# Nanobody variants against the TnpV protein from Bacillota

Target sequence: MSKIDVSYTEIDGVNIPNIQISNNSEDDRPLGKYGRMAMEYLKEQNPQRYMILKMDGTLMATMHWVQEKAVEKIEHITQQMLKSDPMPNTEDIMEKTRHMNSLRSAAEEIVLNELIYKVR

Starting nanobody, numbered sequentially along the chain: QLQLVESGGGLVQPGGSLRLSCEASGFTVSSYLMYWYRQAPGKQRELVAFITGRGITYYADSVKGRFTISRDNAKNTVYLQMNSLRPEDTAIYYCVTVDFSGSGRIRYWGKGTPVTVSS

The two are predicted to dock like this:
Amino acid sequence: MSKIDVSYTEIDGVNIPNIQISNNSEDDRPLGKYGRMAMEYLKEQNPQRYMILKMDGTLMATMHWVQEKAVEKIEHITQQMLKSDPMPNTEDIMEKTRHMNSLRSAAEEIVLNELIYKVR
Amino acid sequence: QLQLVESGGGLVQPGGSLRLSCEASGFTVSSYLMYWYRQAPGKQRELVAFITGRGITYYADSVKGRFTISRDNAKNTVYLQMNSLRPEDTAIYYCVTVDFSGSGRIRYWGKGTPVTVSS
């Protein structure tokens, strides 16, 4: 097979190639930030496992699950931290924003350590 | 401006203890999230512990019950007390903070202090 025919579908003014790489329709949606981080970690740290999931067609579904769990867990941890470390009593919008950013950053670091950077 | 200097690392036998120090300059440790990370050879960095400005602590499961993070505001210093050390605790330990005062997010890392747990 020395030649591959590629067809295109136009979506929002952009031609997108109709190359089917998976038979799971959930695999077509864009992978979020945390799912991409988890996939790259898996590919670097356990390339044999990565190839197994890719070949059996479960890679993208697994990475989407990781993405959804990461977002859910970050929100939950942020809210738990906010209960223990409440918004400062100030009218300074920048101080409030810094506080929320620091709590969200801490929650993200926990989720990266406990969910994203794990062998699958 | 922001500077973090770790110290206290070294060679220790399994079951031993070490106390790491992170002396900060250019900011007040009680106003920032302060993190300890570690990185073993050939592995990704991992979060060990953090302490918030109000003193709330977090520990990774692998160190919980053995490590204690604390700070001394008068010395502008954060500590990591490491007890019951194991060979798998061998790593370079980094003190880290994040500056949110600008338009971006800037992570400040210390130079690291090596810890080796070995017979």

All structures and binding effects described here were predicted by computation rather than measured in a laboratory.

## Positions across the three CDR loops

The first variant carried Ile56Val in CDR2, and its predicted binding was about equivalent to that of its parent, the starting design. Val56 rested against target Ser84, but the parent could not be placed reliably on the target, leaving no earlier contacts for comparison. The mutation was not kept.

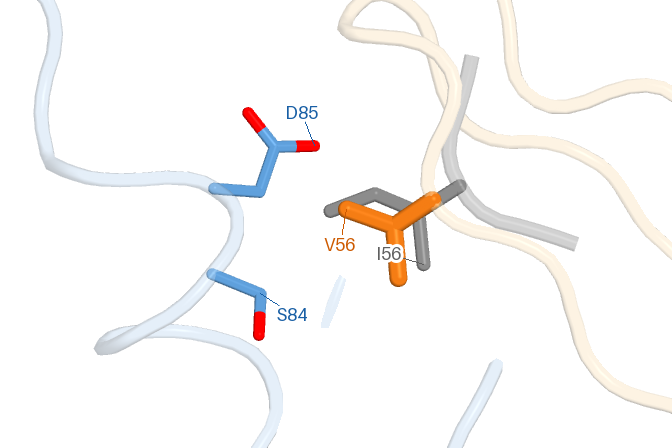
Ile56Val near target Ser84 and Asp85, with the old side chain in gray, the new one in orange and target residues in blue. These views use one predicted model apiece and draw its polar contacts as dashes; the text follows the consensus of the predictions, so the two can differ.

In terms of predicted binding, the CDR3 variant with Arg105Ala and Arg107Leu was impaired. Neither it nor the parent had a dependable pose, so contacts could not explain the cost of removing two positive charges. Both arginines were retained.

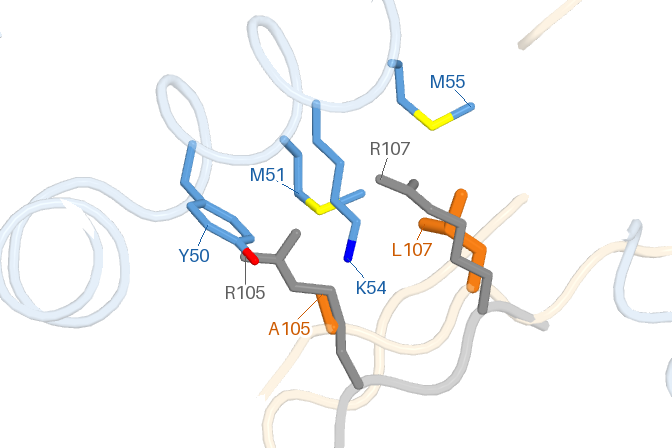
Arg105Ala and Arg107Leu, with the old binder laid onto the new pose, near target Tyr50, Met51, Lys54 and Met55.

Carrying Leu33Ile in CDR1, the binder was predicted to bind far better than the parent. It now adopted a well-defined pose, with Ile33 packed against Ser102 and Leu103 on a target helix. Leucine and isoleucine are alike in size and hydrophobicity, but isoleucine branches closer to the backbone, so the gain probably reflected shape. This variant became the parent.

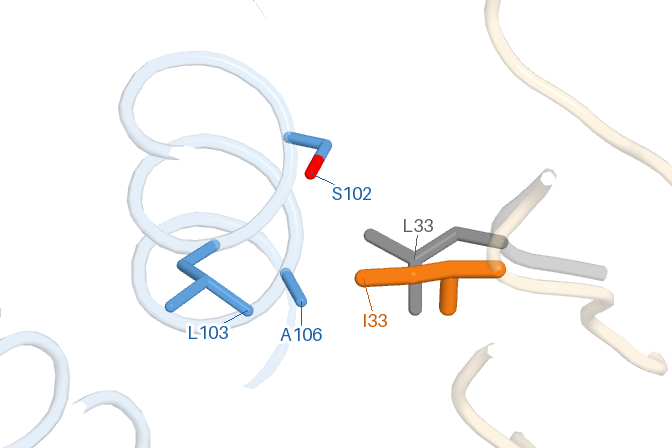
Leu33Ile beside target Ser102, Leu103 and Ala106.

The CDR1 pair Ile33Val and Tyr35Trp was expected to leave the binder far less able to bind the target. In the parent, Ile33 lay against target Ser102 and Leu103, and Tyr35 against target Ala106 and Glu109. The variant had no reliable placement and was discarded. Valine may have underfilled one site or tryptophan crowded the other, but the two effects could not be separated.

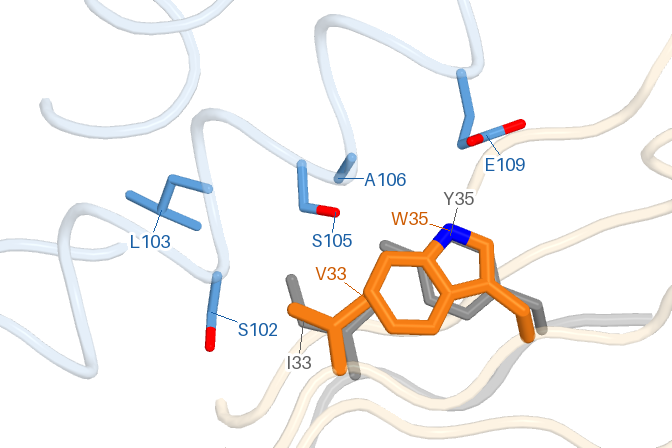
Ile33Val and Tyr35Trp with target Ser102, Leu103, Ala106 and Glu109.

Under Arg54Leu and Tyr58Leu in CDR2, predicted affinity moved sharply downward. Arg54 had packed against target loop residues Asp85 and Pro86, forming a salt bridge with the aspartate, while Tyr58 had contacted target Ile110 and hydrogen-bonded to target Glu114. A leucine side chain can supply neither polar interaction, which may explain why no convincing pose remained. The parent was retained.

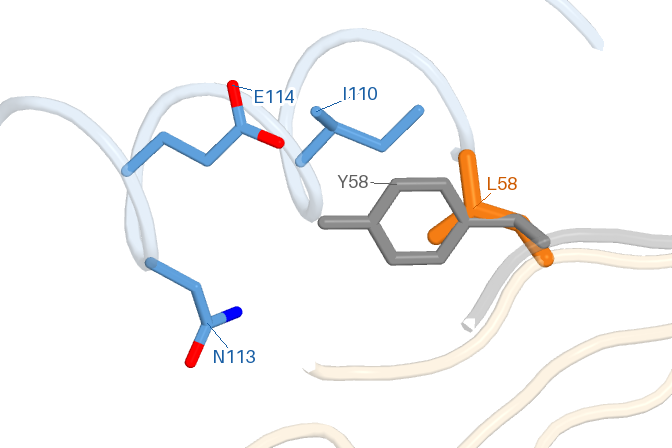
Tyr58Leu near target Ile110, Asn113 and Glu114.

## CDR3 and CDR2 along the target helices

Next to the parent, the variant with Phe100Tyr and Ile106Leu in CDR3 was predicted to bind worse. Phe100 had packed against target Arg98, Asn101, Ser102 and Ser105. Tyrosine kept the last three and added a hydrogen bond to Ser105, but lost the arginine. Binder residue 106 made no persistent contact in either form, although an indirect effect on the loop remained possible. Neither mutation was kept.

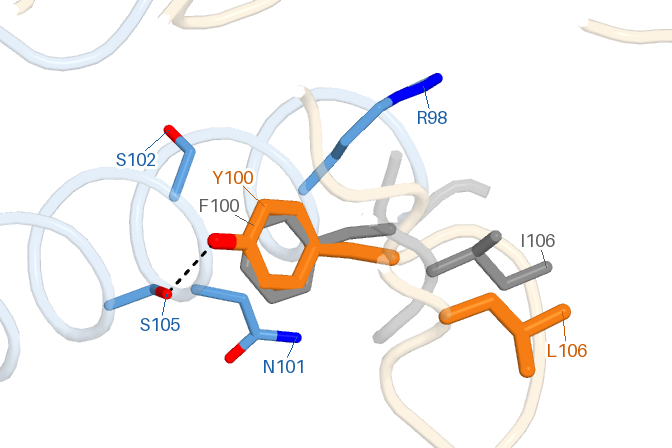
Phe100Tyr and Ile106Leu with target Arg98, Asn101, Ser102 and Ser105.

Phe50Met with Arg54Ile, both in CDR2, gave much weaker predicted binding than the parent and was rejected. Phe50 had spanned target Met81, Ala106 and Ile110, whereas methionine reached only Ala106. Ile54 still touched target Asp85, but without the salt bridge or the contact with Pro86. Binder Ile33 gained packing against target Ala106, apparently too little to offset the loss of the ring, the charge or both.

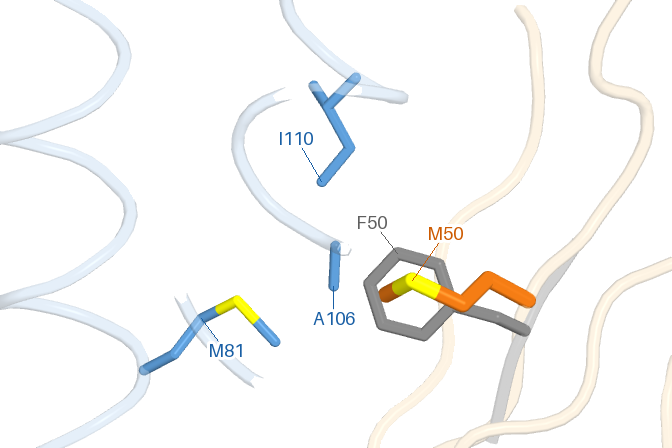
Phe50Met among target Met81, Ala106 and Ile110.

Modelled binding was impaired in the variant combining Thr52Val in CDR2 with Phe100Gly. Valine exchanged the threonine's hydrogen bond to target Asp85 for packing against target Ser102 and Leu103, and glycine replaced the ring's contacts with a backbone hydrogen bond to target Asn101. Binder Tyr32 gained contact with target Arg98, and Ile33 with target Ser105 and Ala106, while binder Tyr35, Gln44 and Phe50 parted from target Ala106, Tyr117 and Met81, respectively. These scattered changes suggested a shift in how the binder sat, and the pair was dropped.

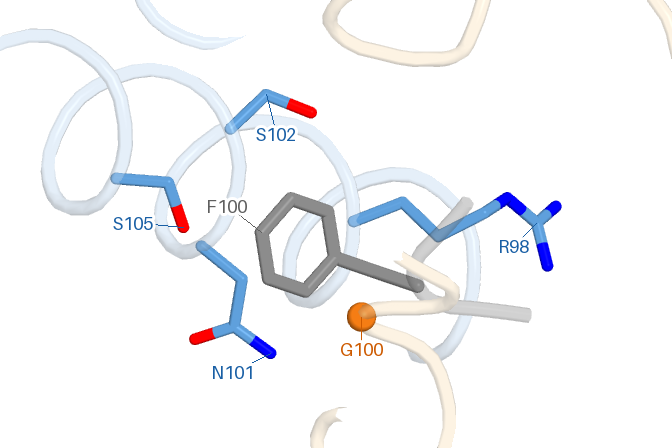
Phe100Gly opposite target Arg98, Asn101, Ser102 and Ser105.

Phe100Gln alone was predicted to leave the binder much less able to bind the target. Where the ring had lain along the helix, glutamine only grazed target Asn101 and Ser105, and binder Tyr35 also lost target Ala106. New packing of Ile56 against target Asp85 and a salt bridge from Arg105 to target Glu109 did not compensate. A flexible polar amide seemed a poor substitute for a broad nonpolar face, and Phe100 stayed.

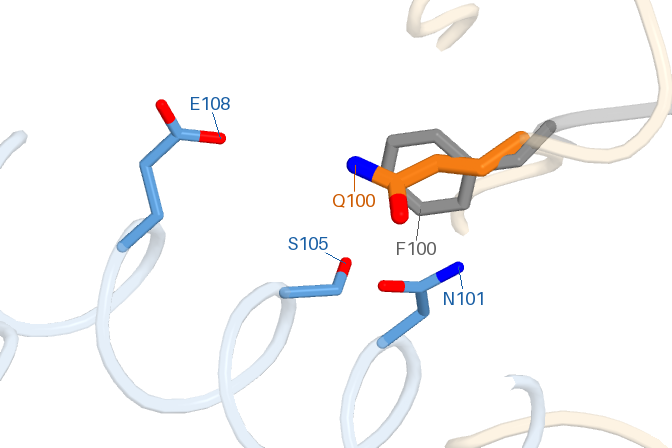
Phe100Gln, with the old binder laid onto the new pose, near target Asn101, Ser105 and Glu108.

Carrying Phe100Leu and Ser101Thr, the binder was computed to bind worse than the parent. Leucine held on to target Asn101 and Ser102 but not Arg98 or Ser105, suggesting that hydrophobicity without the ring's reach was insufficient. Binder residue 101 brushed target Arg98 both before and after, and Ile56 gained contact with target Asp85. The pair was not adopted.

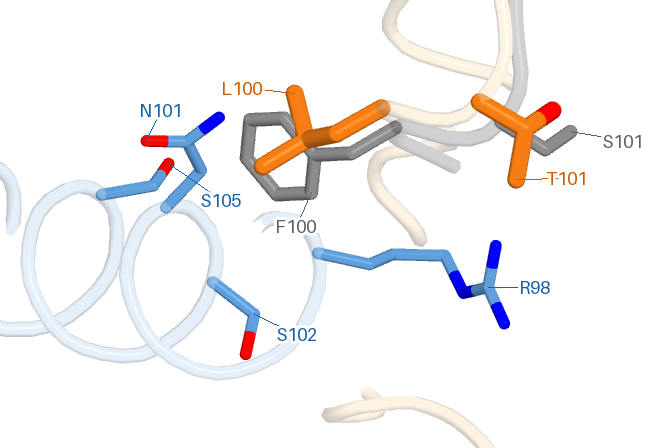
Phe100Leu and Ser101Thr with target Arg98, Asn101, Ser102 and Ser105.

## The target helix from Arg98 to Glu109

Under Arg107Asn in CDR3, predicted affinity barely moved, and the parent was unchanged. Asparagine gave up the salt bridge to target Glu109 and found no lasting contact of its own. Binder Arg105, however, took up a bridge to that glutamate and no longer sat near the like-charged target Lys33. One arginine thus appeared able to cover for the other.

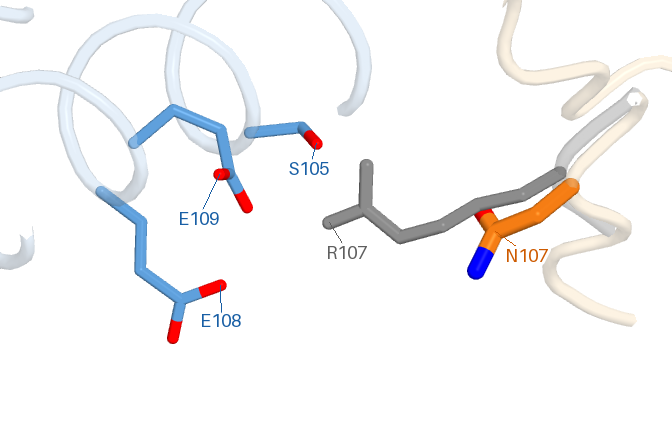
Arg107Asn near target Ser105, Glu108 and Glu109.

Compared with the parent, the CDR3 variant with Val98Arg and Ser101Tyr was expected to bind worse. Valine had only skimmed target Ser105, whereas arginine hydrogen-bonded to its backbone, packed against it and Glu109, and formed salt bridges with target Glu108 and Glu109. Tyr101 turned a marginal contact with target Arg98 into packing. These added contacts did not explain the decline, although burying a large charged group can carry a cost of its own. The variant was set aside.

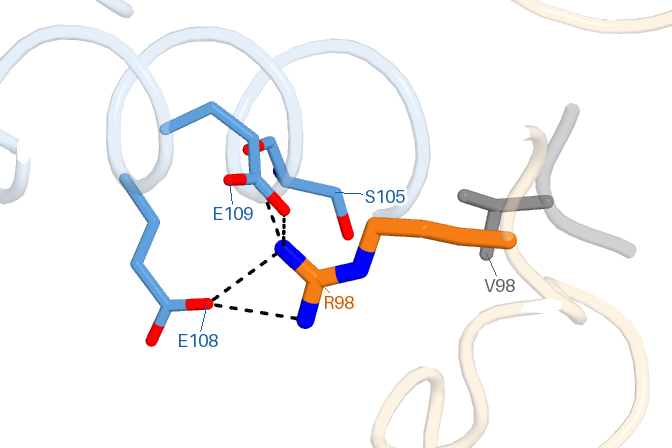
Val98Arg facing target Ser105, Glu108 and Glu109.

Ser31Asp in CDR1 with Phe100Tyr gave weaker predicted binding than the parent and was not kept. Binder residue 31 had no stable target contact in either form. Tyr100 again traded packing against target Arg98 for a hydrogen bond to target Ser105, and Arg54 gained a hydrogen bond to the backbone of target Pro86. A second decline with a different partner cast suspicion on the tyrosine, without isolating it.

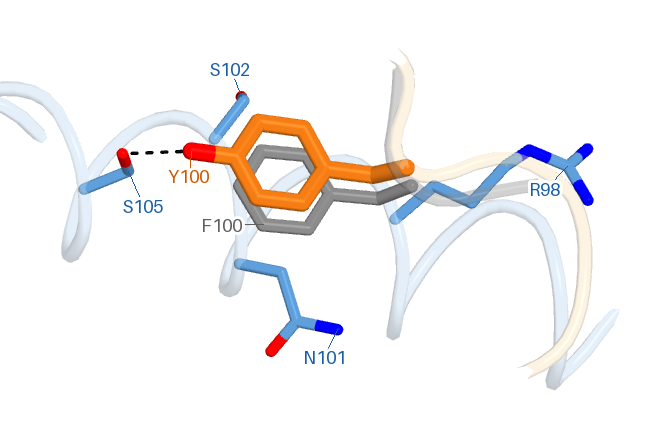
Phe100Tyr beside target Arg98, Asn101, Ser102 and Ser105.

For the variant with Phe100Val and Arg107Thr, predicted binding was impaired, and the parent stood. Valine, like leucine, reached only target Asn101 and Ser102. Thr107 lost the salt bridge to target Glu109, which binder Arg105 again took over. Since a similar exchange had been tolerated with Arg107Asn, the smaller side chain at binder position 100 was the likelier cause.

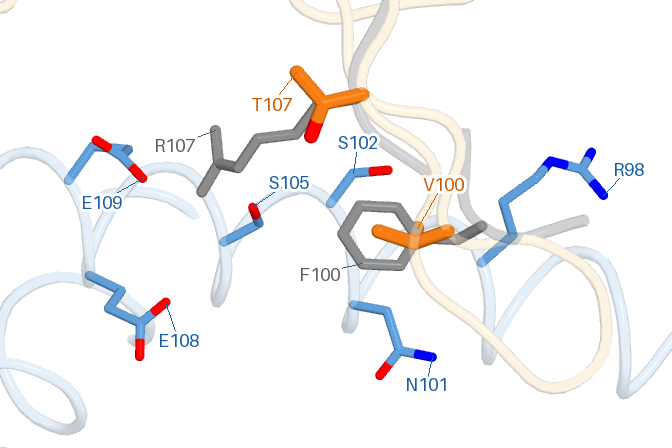
Phe100Val and Arg107Thr with target Arg98, Asn101, Ser102, Ser105, Glu108 and Glu109.

Carrying Ser101Tyr and Gly104Ile in CDR3, the binder was predicted to bind better than the parent. Neither new side chain engaged the target consistently, and the serine's light touch on target Arg98 disappeared. Instead, binder Asp99 formed a salt bridge with that arginine, while Phe100 lost contact with target Ser105. The benefit was presumably indirect, perhaps through a change in loop shape or flexibility, and could not be assigned to either mutation. Both were carried into the new parent.

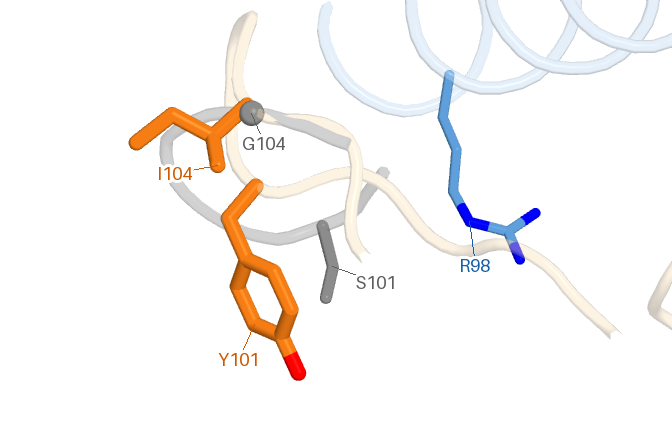
Ser101Tyr and Gly104Ile with target Arg98.

## The acidic sites at target Asp85, Glu108 and Glu109

Gly53Asn and Ile56Thr in CDR2 were together expected to leave the binder better able to bind the target. Thr56 preserved the isoleucine's packing against target Ser84 and added a hydrogen bond to target Asp85, which Asn53 touched lightly where glycine had made no steady contact. Binder Thr52 gained packing and a hydrogen bond with the same aspartate, and Arg54 gained a backbone hydrogen bond to it while losing target Pro86. Surrounding the carboxylate with donors plausibly accounted for the joint gain, and this variant became the parent.

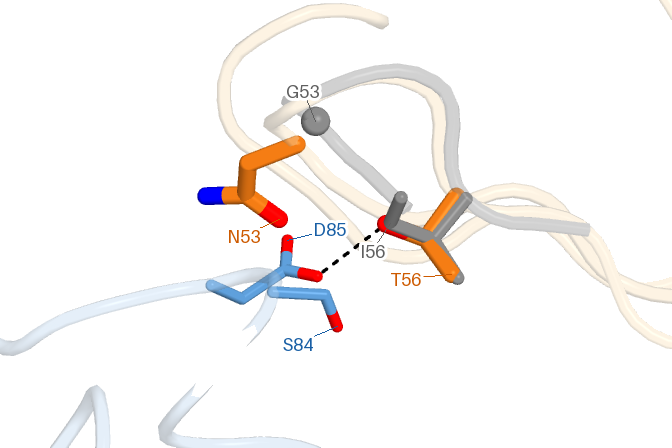
Gly53Asn and Ile56Thr beside target Ser84 and Asp85.

Under Arg105His and Arg107Asn in CDR3, predicted affinity moved downward. Although close to target Lys33, Arg105 had hydrogen-bonded to target Ser105 and formed a salt bridge with target Glu108, while Arg107 had paired with target Glu109. Neither replacement held a contact. Phe100 regained target Ser105, but binder Tyr32 and Gln44 lost target Arg98 and Tyr117, respectively. Histidine, being mostly neutral, probably could not cover for the missing Arg107, and the parent was kept.

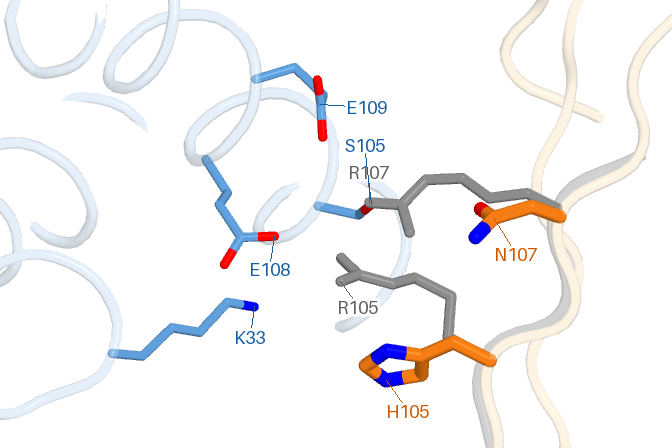
Arg105His and Arg107Asn with target Lys33, Ser105, Glu108 and Glu109.

## The interface as a whole

The best design combined Leu33Ile, Gly53Asn, Ile56Thr, Ser101Tyr and Gly104Ile. It had a confidently modelled interface and was predicted to bind far better than the starting nanobody.

Final sequence: QLQLVESGGGLVQPGGSLRLSCEASGFTVSSYIMYWYRQAPGKQRELVAFITNRGTTYYADSVKGRFTISRDNAKNTVYLQMNSLRPEDTAIYYCVTVDFYGSIRIRYWGKGTPVTVSS

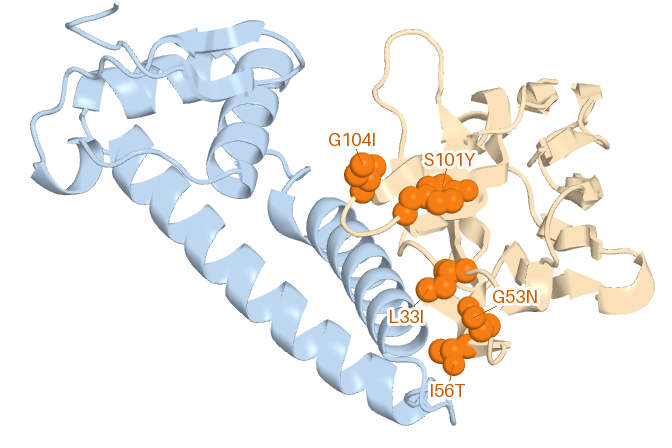
The final complex, with the target in pale blue, the binder in pale orange and side chains that differ from the start as orange spheres.

The predictions favored closely fitted hydrophobic and aromatic side chains along the target helices. Single mutations gave the clearest support to binder Ile33, against target Ser102, and Phe100, against target Asn101 and Ser102. Paired mutations pointed less directly to Tyr35 over target Ala106 and Glu109, Phe50 across target Met81, Ala106 and Ile110, and Tyr58, which packed against target Ile110 and hydrogen-bonded to Asn113 and Glu114.

Around this core, they favored polar partners for the target's charges: hydrogen-bond donors from binder Thr52, Arg54 and Thr56 for target Asp85, a CDR3 that presented Asp99 to target Arg98, and arginine at binder position 105, with or without Arg107, for target Glu108 and Glu109. They disfavored variants that replaced Phe100, removed both of those arginines, or put aliphatic residues at position 54 while removing a CDR2 ring. Added bulk at binder positions 35 and 98 also appeared only in variants with weaker predicted binding, and extra contacts alone were no assurance of improvement.